User: A phenylalanine sits on a helix amid the binding site of this target, an HMG box domain-containing protein from Mesorhabditis belari. How do changes to an 86-residue minibinder play out there?

Target: MARSTKESDSQEVPRVSQKNGGGAPKRNLTAYFIWLGENRSRLAETVKPNKVLKAAGAEWKKLEDKSEWEEKAKADKERYTKELKAFGGGSTN

Starting binder: SEEEPEGDNVFEFKTKKEARRVAYRLLARFEKKFPKIDMGVIIIKGKSEEGKPAYFVLAQPMDDGNEFPASIKKEIKKIAKEIVND

A model of the two together, with the target as the first chain:
């Protein structure tokens, strides 16, 4: 089963570029939001939609080992920085 | 205001397409208006009070599940309403 760019169901965490679709790179996410995107469906099954954010925040704050998502967030920030350089025209200088 | 708690920024739509459209426009407009405030958004699938499938756009600060001040929550609602009414 392919796992690369086709995991749309696990990526319902919208991200926008500064000019929304103008070829600019999408903003990076934080560790919390990466974790939230991975866990939102599970959380939505256990609480009402208007309670999901509070439940997510509480669970994240109790999580003892956040390293997996902190590494993903670091990688995503590096991806964004690299793409922003390439996009900004100034990155070609 | 500080005196009145402002409800969470949760917006319900009948379709995923509409939820995505509002979520992306909300992010773009909010970032333009408040560039120093990091807002994040997620979309979840749930059910309406009537039990029908529904899609919810949830907005909060990007850090640690904190809540925005009431004034910012009101601005987010204003922007979302403008998008829906466009």
């Amino acid at each position: 089963m392919a796992r690369s760019t086709k995991e749309s169901d696990s990526q319902e965490v919208p991200r926008v570029s500064q000019k929304n679709g103008g070829g600019a790179p999408k903003r990076n996410l934080t560790a919390y939001f990466i974790w939230l995107g991975e866990n939102r469906s599970r959380l939505a099954e256990t609480v009402k939609p208007n309670k999901v954010l509070k439940a997510a925040g509480a669970e994240w704050k109790k999580l003892e080992d956040k390293s997996e998502w902190e590494e993903k967030a670091k990688a995503d920030k590096e991806r964004y920085t690299k793409e922003l350089k390439a996009f900004g025209g100034g990155s070609t200088n | 205001s500080e005196e009145e708690p402002e409800g969470d920024n949760v917006f319900e739509f009948k379709t995923k397409k509409e939820a995505r459209r509002v979520a992306y426009r909300l992010l773009a407009r909010f970032e333009k208006k408040f560039p120093k405030i990091d807002m994040g958004v997620i979309i979840i699938k749930g059910k309406s009070e009537e039990g029908k499938p529904a899609y919810f756009v949830l907005a909060q600060p990007m850090d640690d599940g904190n809540e925005f001040p009431a004034s910012i929550k009101k601005e987010i609602k204003k922007i979302a309403k403008e998008i829906v009414n466009d």

Advisor: That residue is the target's Phe33. The binder's sheet covers it and reaches the target's Val52 and Leu53, while the binder's first helix meets an extended stretch around the target's Pro14. Every structure and outcome here is a computed prediction, with no laboratory measurement behind it.

User: What happens if the binder changes lysine 16 to histidine, alanine 28 to leucine and tyrosine 55 to tryptophan?

Advisor: This variant comes out ahead in the prediction and becomes the baseline. In the first helix, His16 replaces a salt bridge to the target's Glu12 with a hydrogen bond, and Leu28 rests against the target's Val16, which alanine only grazes. Position 55 has no lasting contact either way. The added hydrophobic contact may help, though no change is isolated.

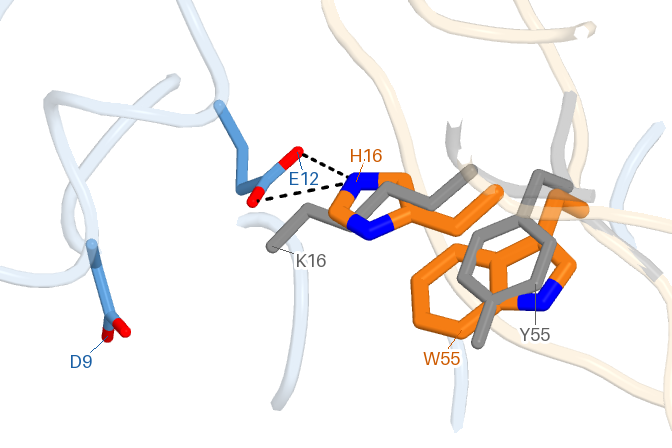
Lysine 16 to histidine and tyrosine 55 to tryptophan with the target's Asp9 and Glu12, showing old side chains in gray, new ones in orange and the target in blue. These views use one predicted model apiece and draw its polar contacts as dashes; the text counts only contacts that most of the models share.

User: How about leucine 27 to phenylalanine, aspartate 38 to serine and phenylalanine 56 to glutamine?

Advisor: It falls far behind in the prediction. The pose shifts, and helix position 27 leaves the target's Pro14 and Val16 for its Arg27. On the third strand, Gln56 keeps little of the ring's contact with the target's Pro49. Loop position 38 stays unengaged, so the two disturbed hydrophobic contacts are likelier causes.

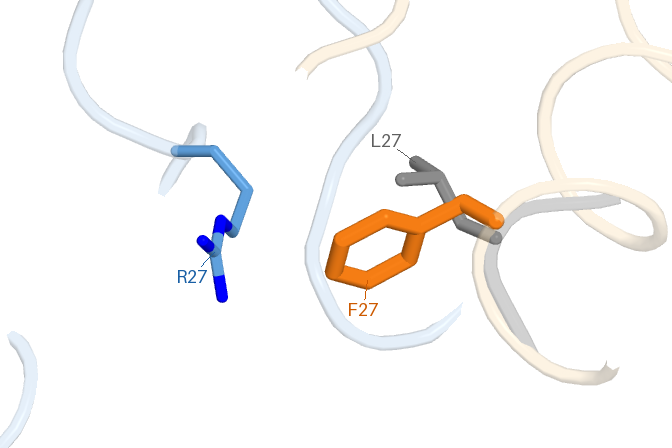
Leucine 27 to phenylalanine with the target's Arg27, the old binder overlaid on the new pose.

User: And arginine 20 to isoleucine, tyrosine 24 to methionine and isoleucine 44 to glycine?

Advisor: The variant underperforms in silico. Position 20 has little contact to lose, and Met24 still meets the target's Pro14. On the second strand, however, Ile44 lies among the target's Arg40, Ala44, Pro49 and Val52, and glycine probably leaves that space empty.

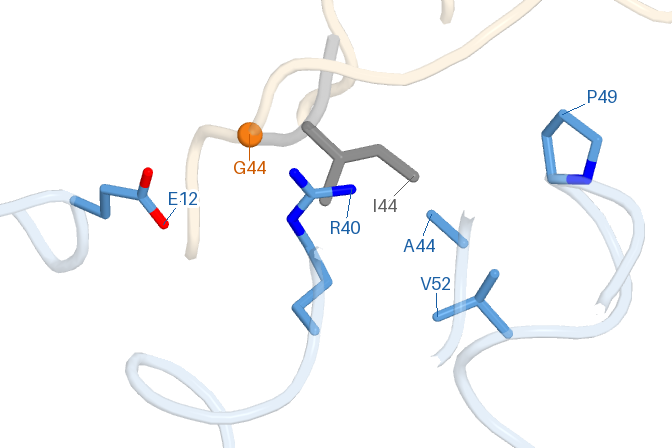
Isoleucine 44 to glycine with the target's Glu12, Arg40, Ala44, Pro49 and Val52.

User: What about glutamate 31 to lysine, isoleucines 43 and 44 to leucine, and aspartate 64 to histidine?

Advisor: Binding is predicted to be weaker. Lys31 and Leu44 keep their partners, and loop position 64 remains marginal. Leu43 still pairs backbones with the target's Glu12 but loses a backbone hydrogen bond to its Arg40. Isoleucine, branched close to the backbone, may hold this strand in shape better.

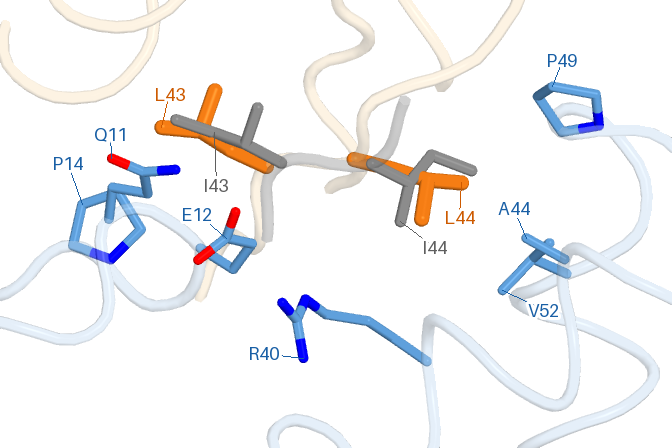
Isoleucines 43 and 44 to leucine with the target's Glu12, Pro14, Arg40, Pro49 and Val52.

User: Suppose we take glycine 40 to tryptophan, leucine 58 to tryptophan, methionine 62 to histidine and glycine 65 to lysine?

Advisor: These changes are predicted to be strongly deleterious, and no reliable complex emerges. In the baseline, Leu58 on the third strand meets the target's Val52 and Leu53, while the loop's Met62 lies against its Leu29, Thr30 and Phe33. Both glycines sit close to the target too, so crowding is plausible.

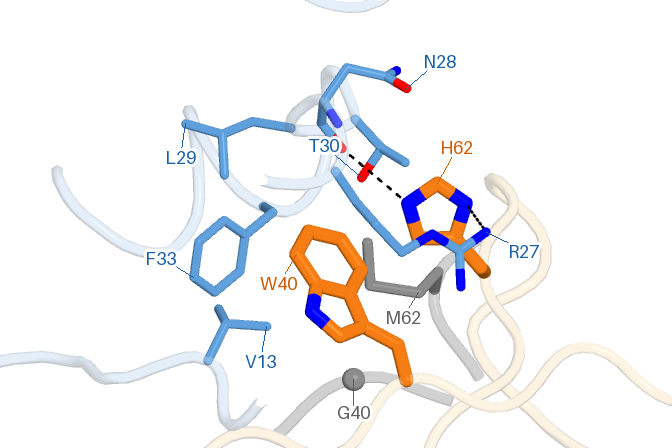
Methionine 62 to histidine and glycine 40 to tryptophan with the target's Leu29, Thr30 and Phe33.

User: How do leucine 28 to isoleucine, proline 61 to threonine and glutamate 67 to methionine fare?

Advisor: They are predicted to be neutral, so the baseline stays. Ile28 keeps the contact with the target's Val16, and position 61 remains peripheral. Met67 gives up a loop salt bridge to the target's Lys54, suggesting it is dispensable, although a bridge from the binder's Glu31 to the target's Arg27 may compensate.

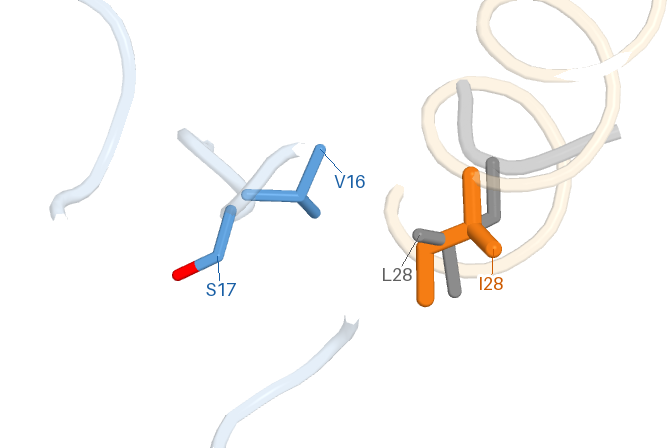
Leucine 28 to isoleucine with the target's Val16 and Ser17.

User: What of aspartate 8 to leucine, glutamate 31 to lysine and aspartate 38 to asparagine?

Advisor: This variant underperforms badly in silico and adopts a different pose. Leu8 lands on the target's Tyr32, Asn38 hydrogen-bonds to its Arg27, and position 31 leaves its Gln18. Removing three acidic side chains may weaken attraction to this basic target.

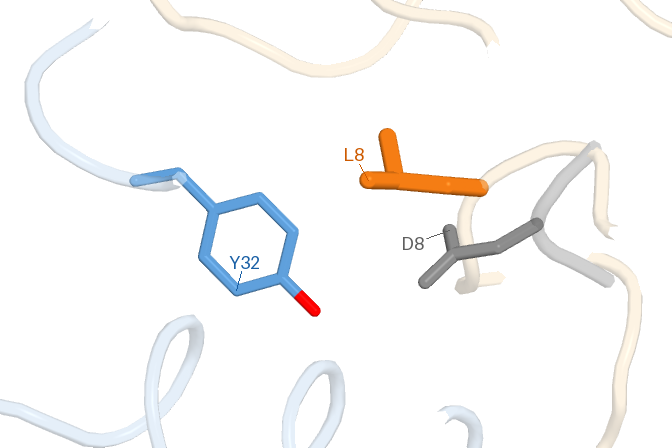
Aspartate 8 to leucine with the target's Tyr32, the old binder superimposed on the new pose.

User: And phenylalanine 56 to alanine with glutamate 67 to glutamine?

Advisor: The pair comes out behind in the prediction. Alanine hardly reaches the target's Pro49, and Gln67 loses the bridge to its Lys54. The earlier neutral variant also lacks that bridge, which points toward the missing ring: aromatic faces sit well against proline.

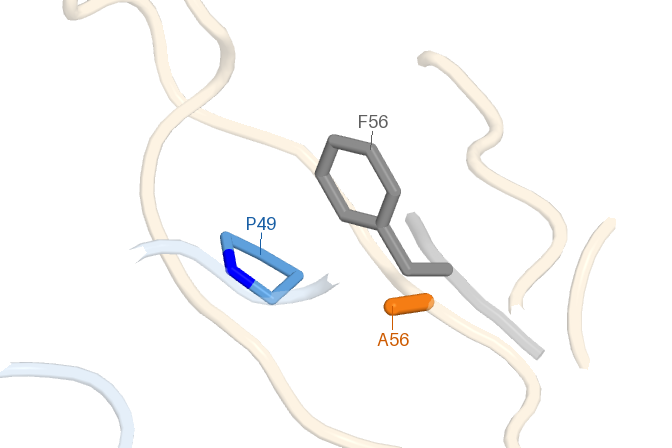
Phenylalanine 56 to alanine with the target's Pro49.

User: What do glutamate 2 to proline and lysine 52 to glutamate do?

Advisor: The variant is predicted to bind more tightly, and both changes join the baseline. Neither position touches the target steadily, before or after. A salt bridge appears between the binder's Asp8 and the target's Lys54, but the contacts don't explain how these changes help.

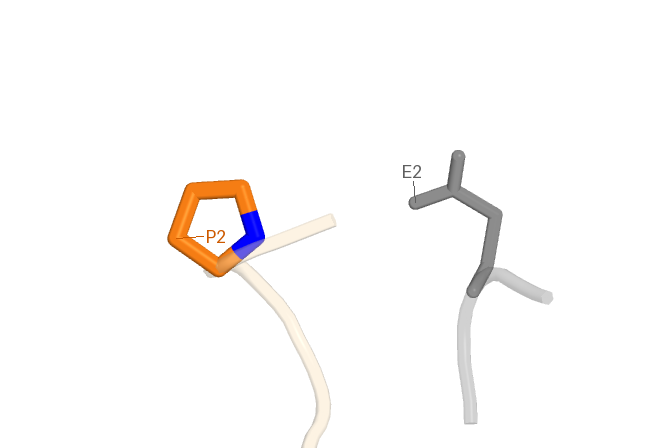
Glutamate 2 to proline, the old binder overlaid on the new pose, with no target residue near enough to draw.

User: How about isoleucine 43 to lysine, lysine 45 to arginine, leucine 58 to phenylalanine and glutamate 67 to aspartate?

Advisor: It comes out far behind in the prediction, without a dependable pose. Positions 45 and 67 seem secondary. More likely, a charge suits Ile43's place beside the target's Pro14 poorly, or a ring misfits Leu58's place against its Val52 and Leu53.

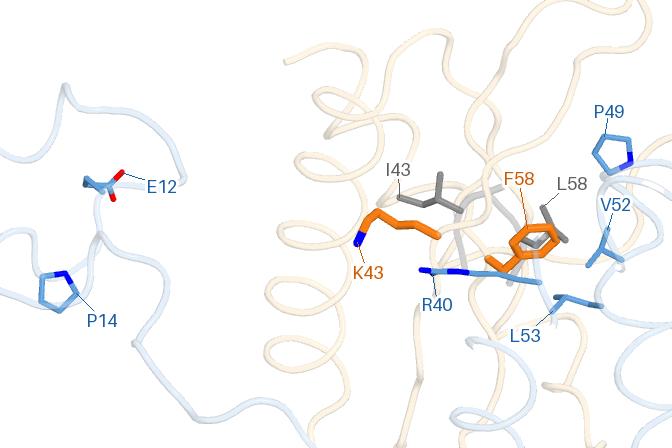
Isoleucine 43 to lysine and leucine 58 to phenylalanine with the target's Glu12, Pro14, Val52 and Leu53.

User: Consider histidine 16 to serine, leucine 58 to methionine, methionine 62 to tryptophan and asparagine 66 to tryptophan.

Advisor: Much weaker binding is predicted, and the binder's placement is uncertain. The changes replace the hydrogen-bond partners of the target's Glu12 and Lys61, along with the hydrophobic side chains facing its Leu53 and Leu29. Any of these could be responsible.

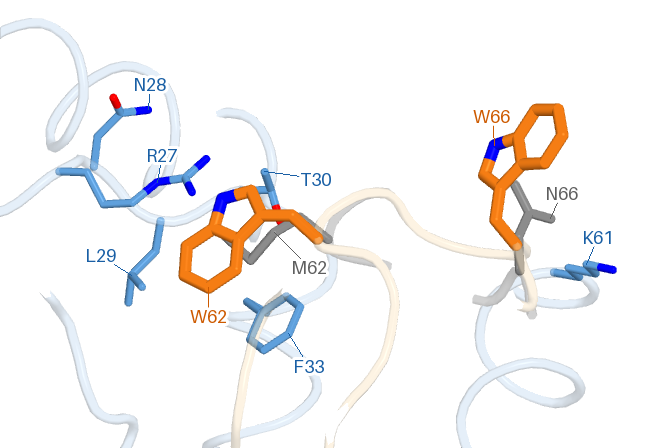
Methionine 62 and asparagine 66 to tryptophan with the target's Leu29, Thr30, Phe33 and Lys61.

User: What about histidine 16 to lysine, isoleucine 43 to arginine, glutamine 60 to isoleucine and methionine 62 to aspartate?

Advisor: Together they are predicted to be highly deleterious. Lys16 switches to the target's Asp9, and Arg43 loses the backbone bonds to its Glu12 and Arg40. Ile60 keeps the target's Phe33 and Leu53 but drops its Tyr32, while Asp62 loses its Leu29. The broken strand pairing and the charge beside Phe33 both look costly.

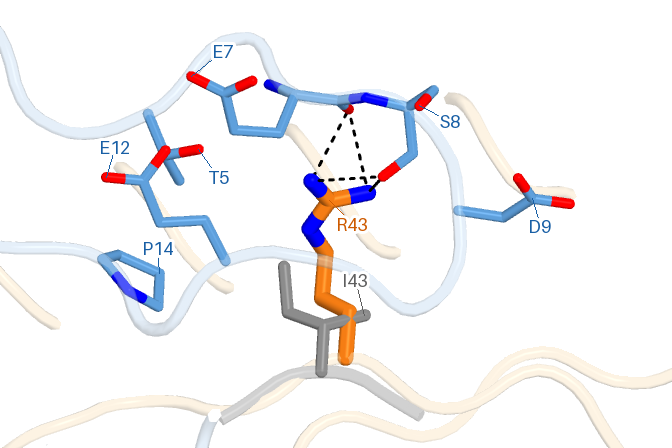
Isoleucine 43 to arginine with the target's Asp9, Glu12 and Pro14.

User: And alanine 23 to glutamine, glutamine 60 to lysine and glutamate 67 to aspartate?

Advisor: This one underperforms severely in silico, yielding no trustworthy arrangement. Strand position 60 faces the target's Tyr32, Phe33 and Leu53, where burying a charge would be expensive. Gln23 might also crowd the target's Pro14, which alanine just brushes.

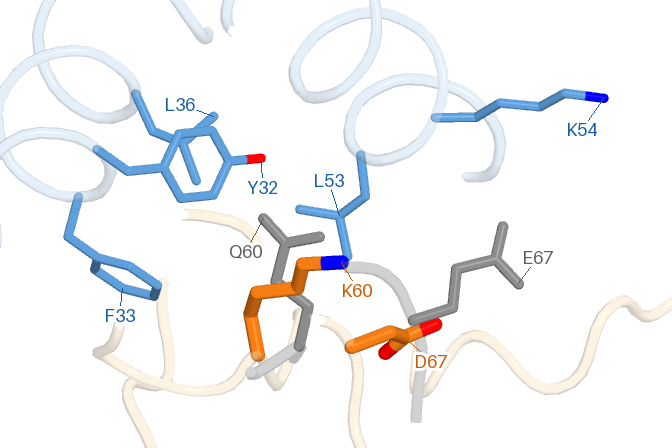
Glutamine 60 to lysine and glutamate 67 to aspartate with the target's Tyr32, Phe33, Leu53 and Lys54.

User: What follows from tyrosine 24 to aspartate, glycine 40 to arginine and alanine 59 to proline?

Advisor: The prediction puts it far behind. The pose moves, and although Arg40 on the binder forms a salt bridge with the target's Glu12, Asp24 retains little of tyrosine's contact with its Pro14. Pro59 may also distort the third strand, since proline cannot donate a backbone hydrogen bond.

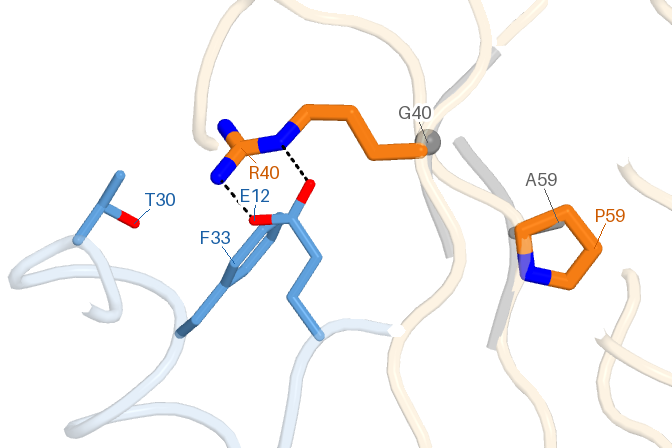
Glycine 40 to arginine and alanine 59 to proline with the target's Glu12, Thr30 and Phe33, the old binder overlaid on the new pose.

User: How about aspartate 63 to leucine and glycine 65 to valine?

Advisor: The variant is predicted to bind far more weakly. Both loop positions have only glancing contacts, yet the binder's Ile44 loses the target's Ala44 and Pro49 some distance away. The loop may need glycine's backbone freedom or aspartate's polarity to seat the sheet.

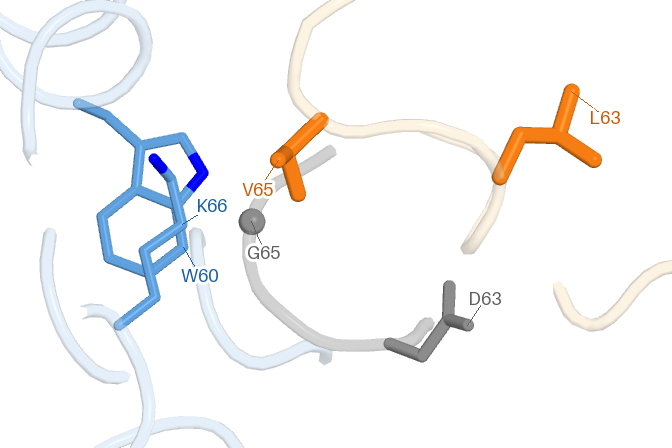
Glycine 65 to valine and aspartate 63 to leucine with the target's Trp60 and Lys66, the old binder superimposed on the new pose.

User: And glutamate 3 to phenylalanine, leucine 58 to glutamate, aspartate 64 to glycine and glutamate 82 to alanine?

Advisor: A large drop in binding is predicted. Positions 3, 64 and 82 have little or no contact throughout. Glu58 gains a salt bridge to the target's Arg40 but loses its Val52, and the binder's Ile42 leaves the target's Phe33. An ion pair seems a poor substitute for leucine's fit.

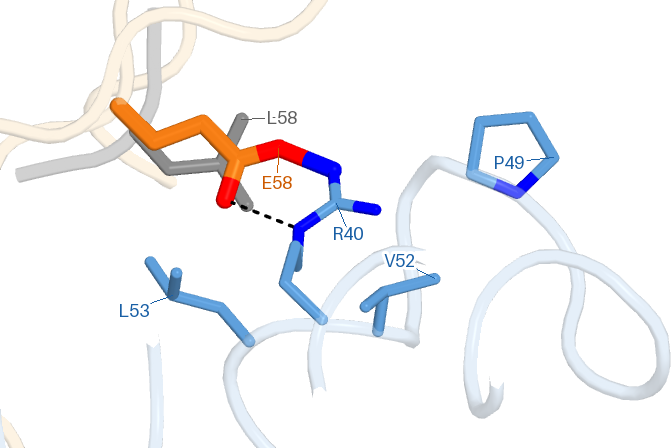
Leucine 58 to glutamate with the target's Arg40, Pro49, Val52 and Leu53.

User: What about aspartate 8 to tryptophan, methionine 62 to glutamate, aspartate 63 to leucine and glycine 65 to glutamate?

Advisor: It underperforms by a wide margin in silico. In a shifted pose, Trp8 trades the bridge to the target's Lys54 for contact with its Leu53, and positions 63 and 65 lose touch. Glu62 keeps the target's Thr30 but loses its Leu29, Phe33 and a backbone hydrogen bond, consistent with a preference for methionine's flexible, nonpolar chain.

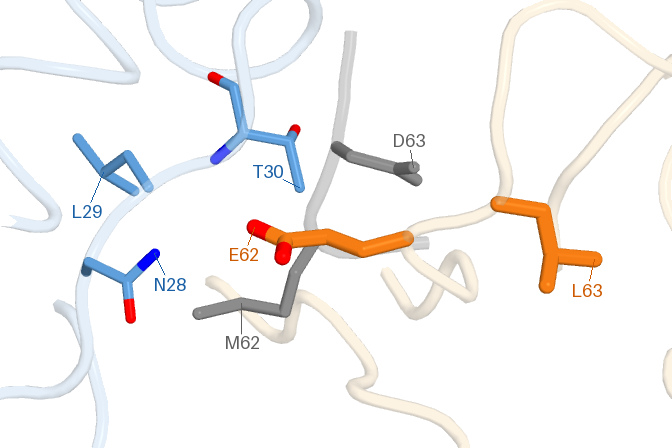
Methionine 62 to glutamate and aspartate 63 to leucine with the target's Asn28, Leu29 and Thr30, the old binder overlaid on the new pose.

User: How do valine 41 to isoleucine, glycine 46 to asparagine, glutamine 60 to alanine and glutamate 82 to alanine compare?

Advisor: This variant outperforms the baseline in silico and replaces it. On the second strand, Ile41 firms up a faint contact with the target's Pro14, while Asn46 newly reaches its Pro49 and hydrogen-bonds to its Ala44 backbone. Ala60 gives up the hydrogen bond to the target's Tyr32 but keeps its Phe33 and Leu53. Position 82 stays out of contact. The new contacts may outweigh the losses, which include both bridges to the target's Lys54.

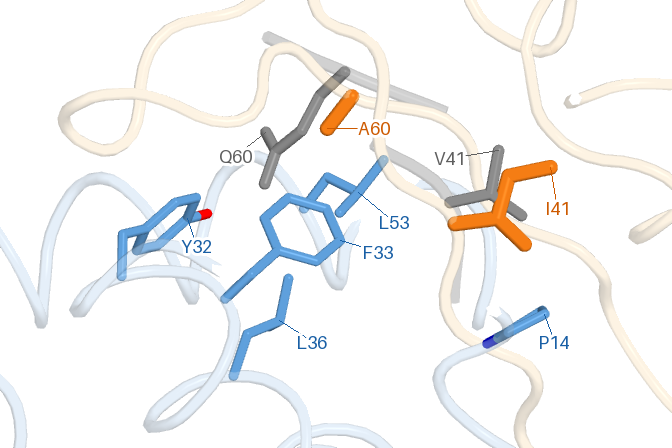
Glutamine 60 to alanine and valine 41 to isoleucine with the target's Pro14, Tyr32, Phe33 and Leu53.

User: Which design is best overall, and what does this target want?

Advisor: That last variant comes out far ahead of the start, with a confidently predicted interface. It carries Pro2, His16, Leu28, Ile41, Asn46, Glu52, Trp55, Ala60 and Ala82.

Final binder: SPEEPEGDNVFEFKTHKEARRVAYRLLLRFEKKFPKIDMGIIIIKNKSEEGEPAWFVLAAPMDDGNEFPASIKKEIKKIAKAIVND

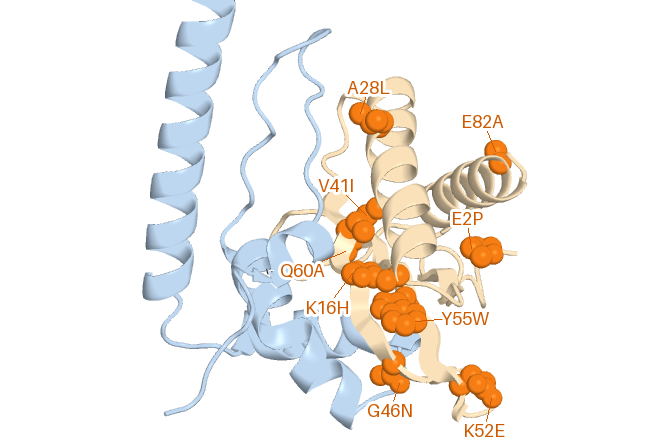
The final complex, with the target pale blue, the binder pale orange and side chains that differ from the start as orange spheres.

The predictions favor a hydrophobic core: the binder's Ile42, Ala60 and Met62 around the target's Phe33, Leu58 against its Val52 and Leu53, and Phe56 on its Pro49. They favor isoleucine at binder positions 43 and 44, with the backbone of 43 bonded to the target's Glu12 and Arg40. The binder's Tyr24, Leu27, Ile41 and a leucine or isoleucine at 28 cover the target's Pro14 and Val16, while His16, Asn46 and Asn66 add hydrogen bonds at the rim.

They disfavor charges at binder positions 43, 58, 60 and 62, bulky rings at 58 and 62, shrinking 44 or 56, and replacing the glycines at 40 and 65. Because changes come in groups, these preferences are inferences, but new salt bridges repeatedly fail to make up for lost hydrophobic fit.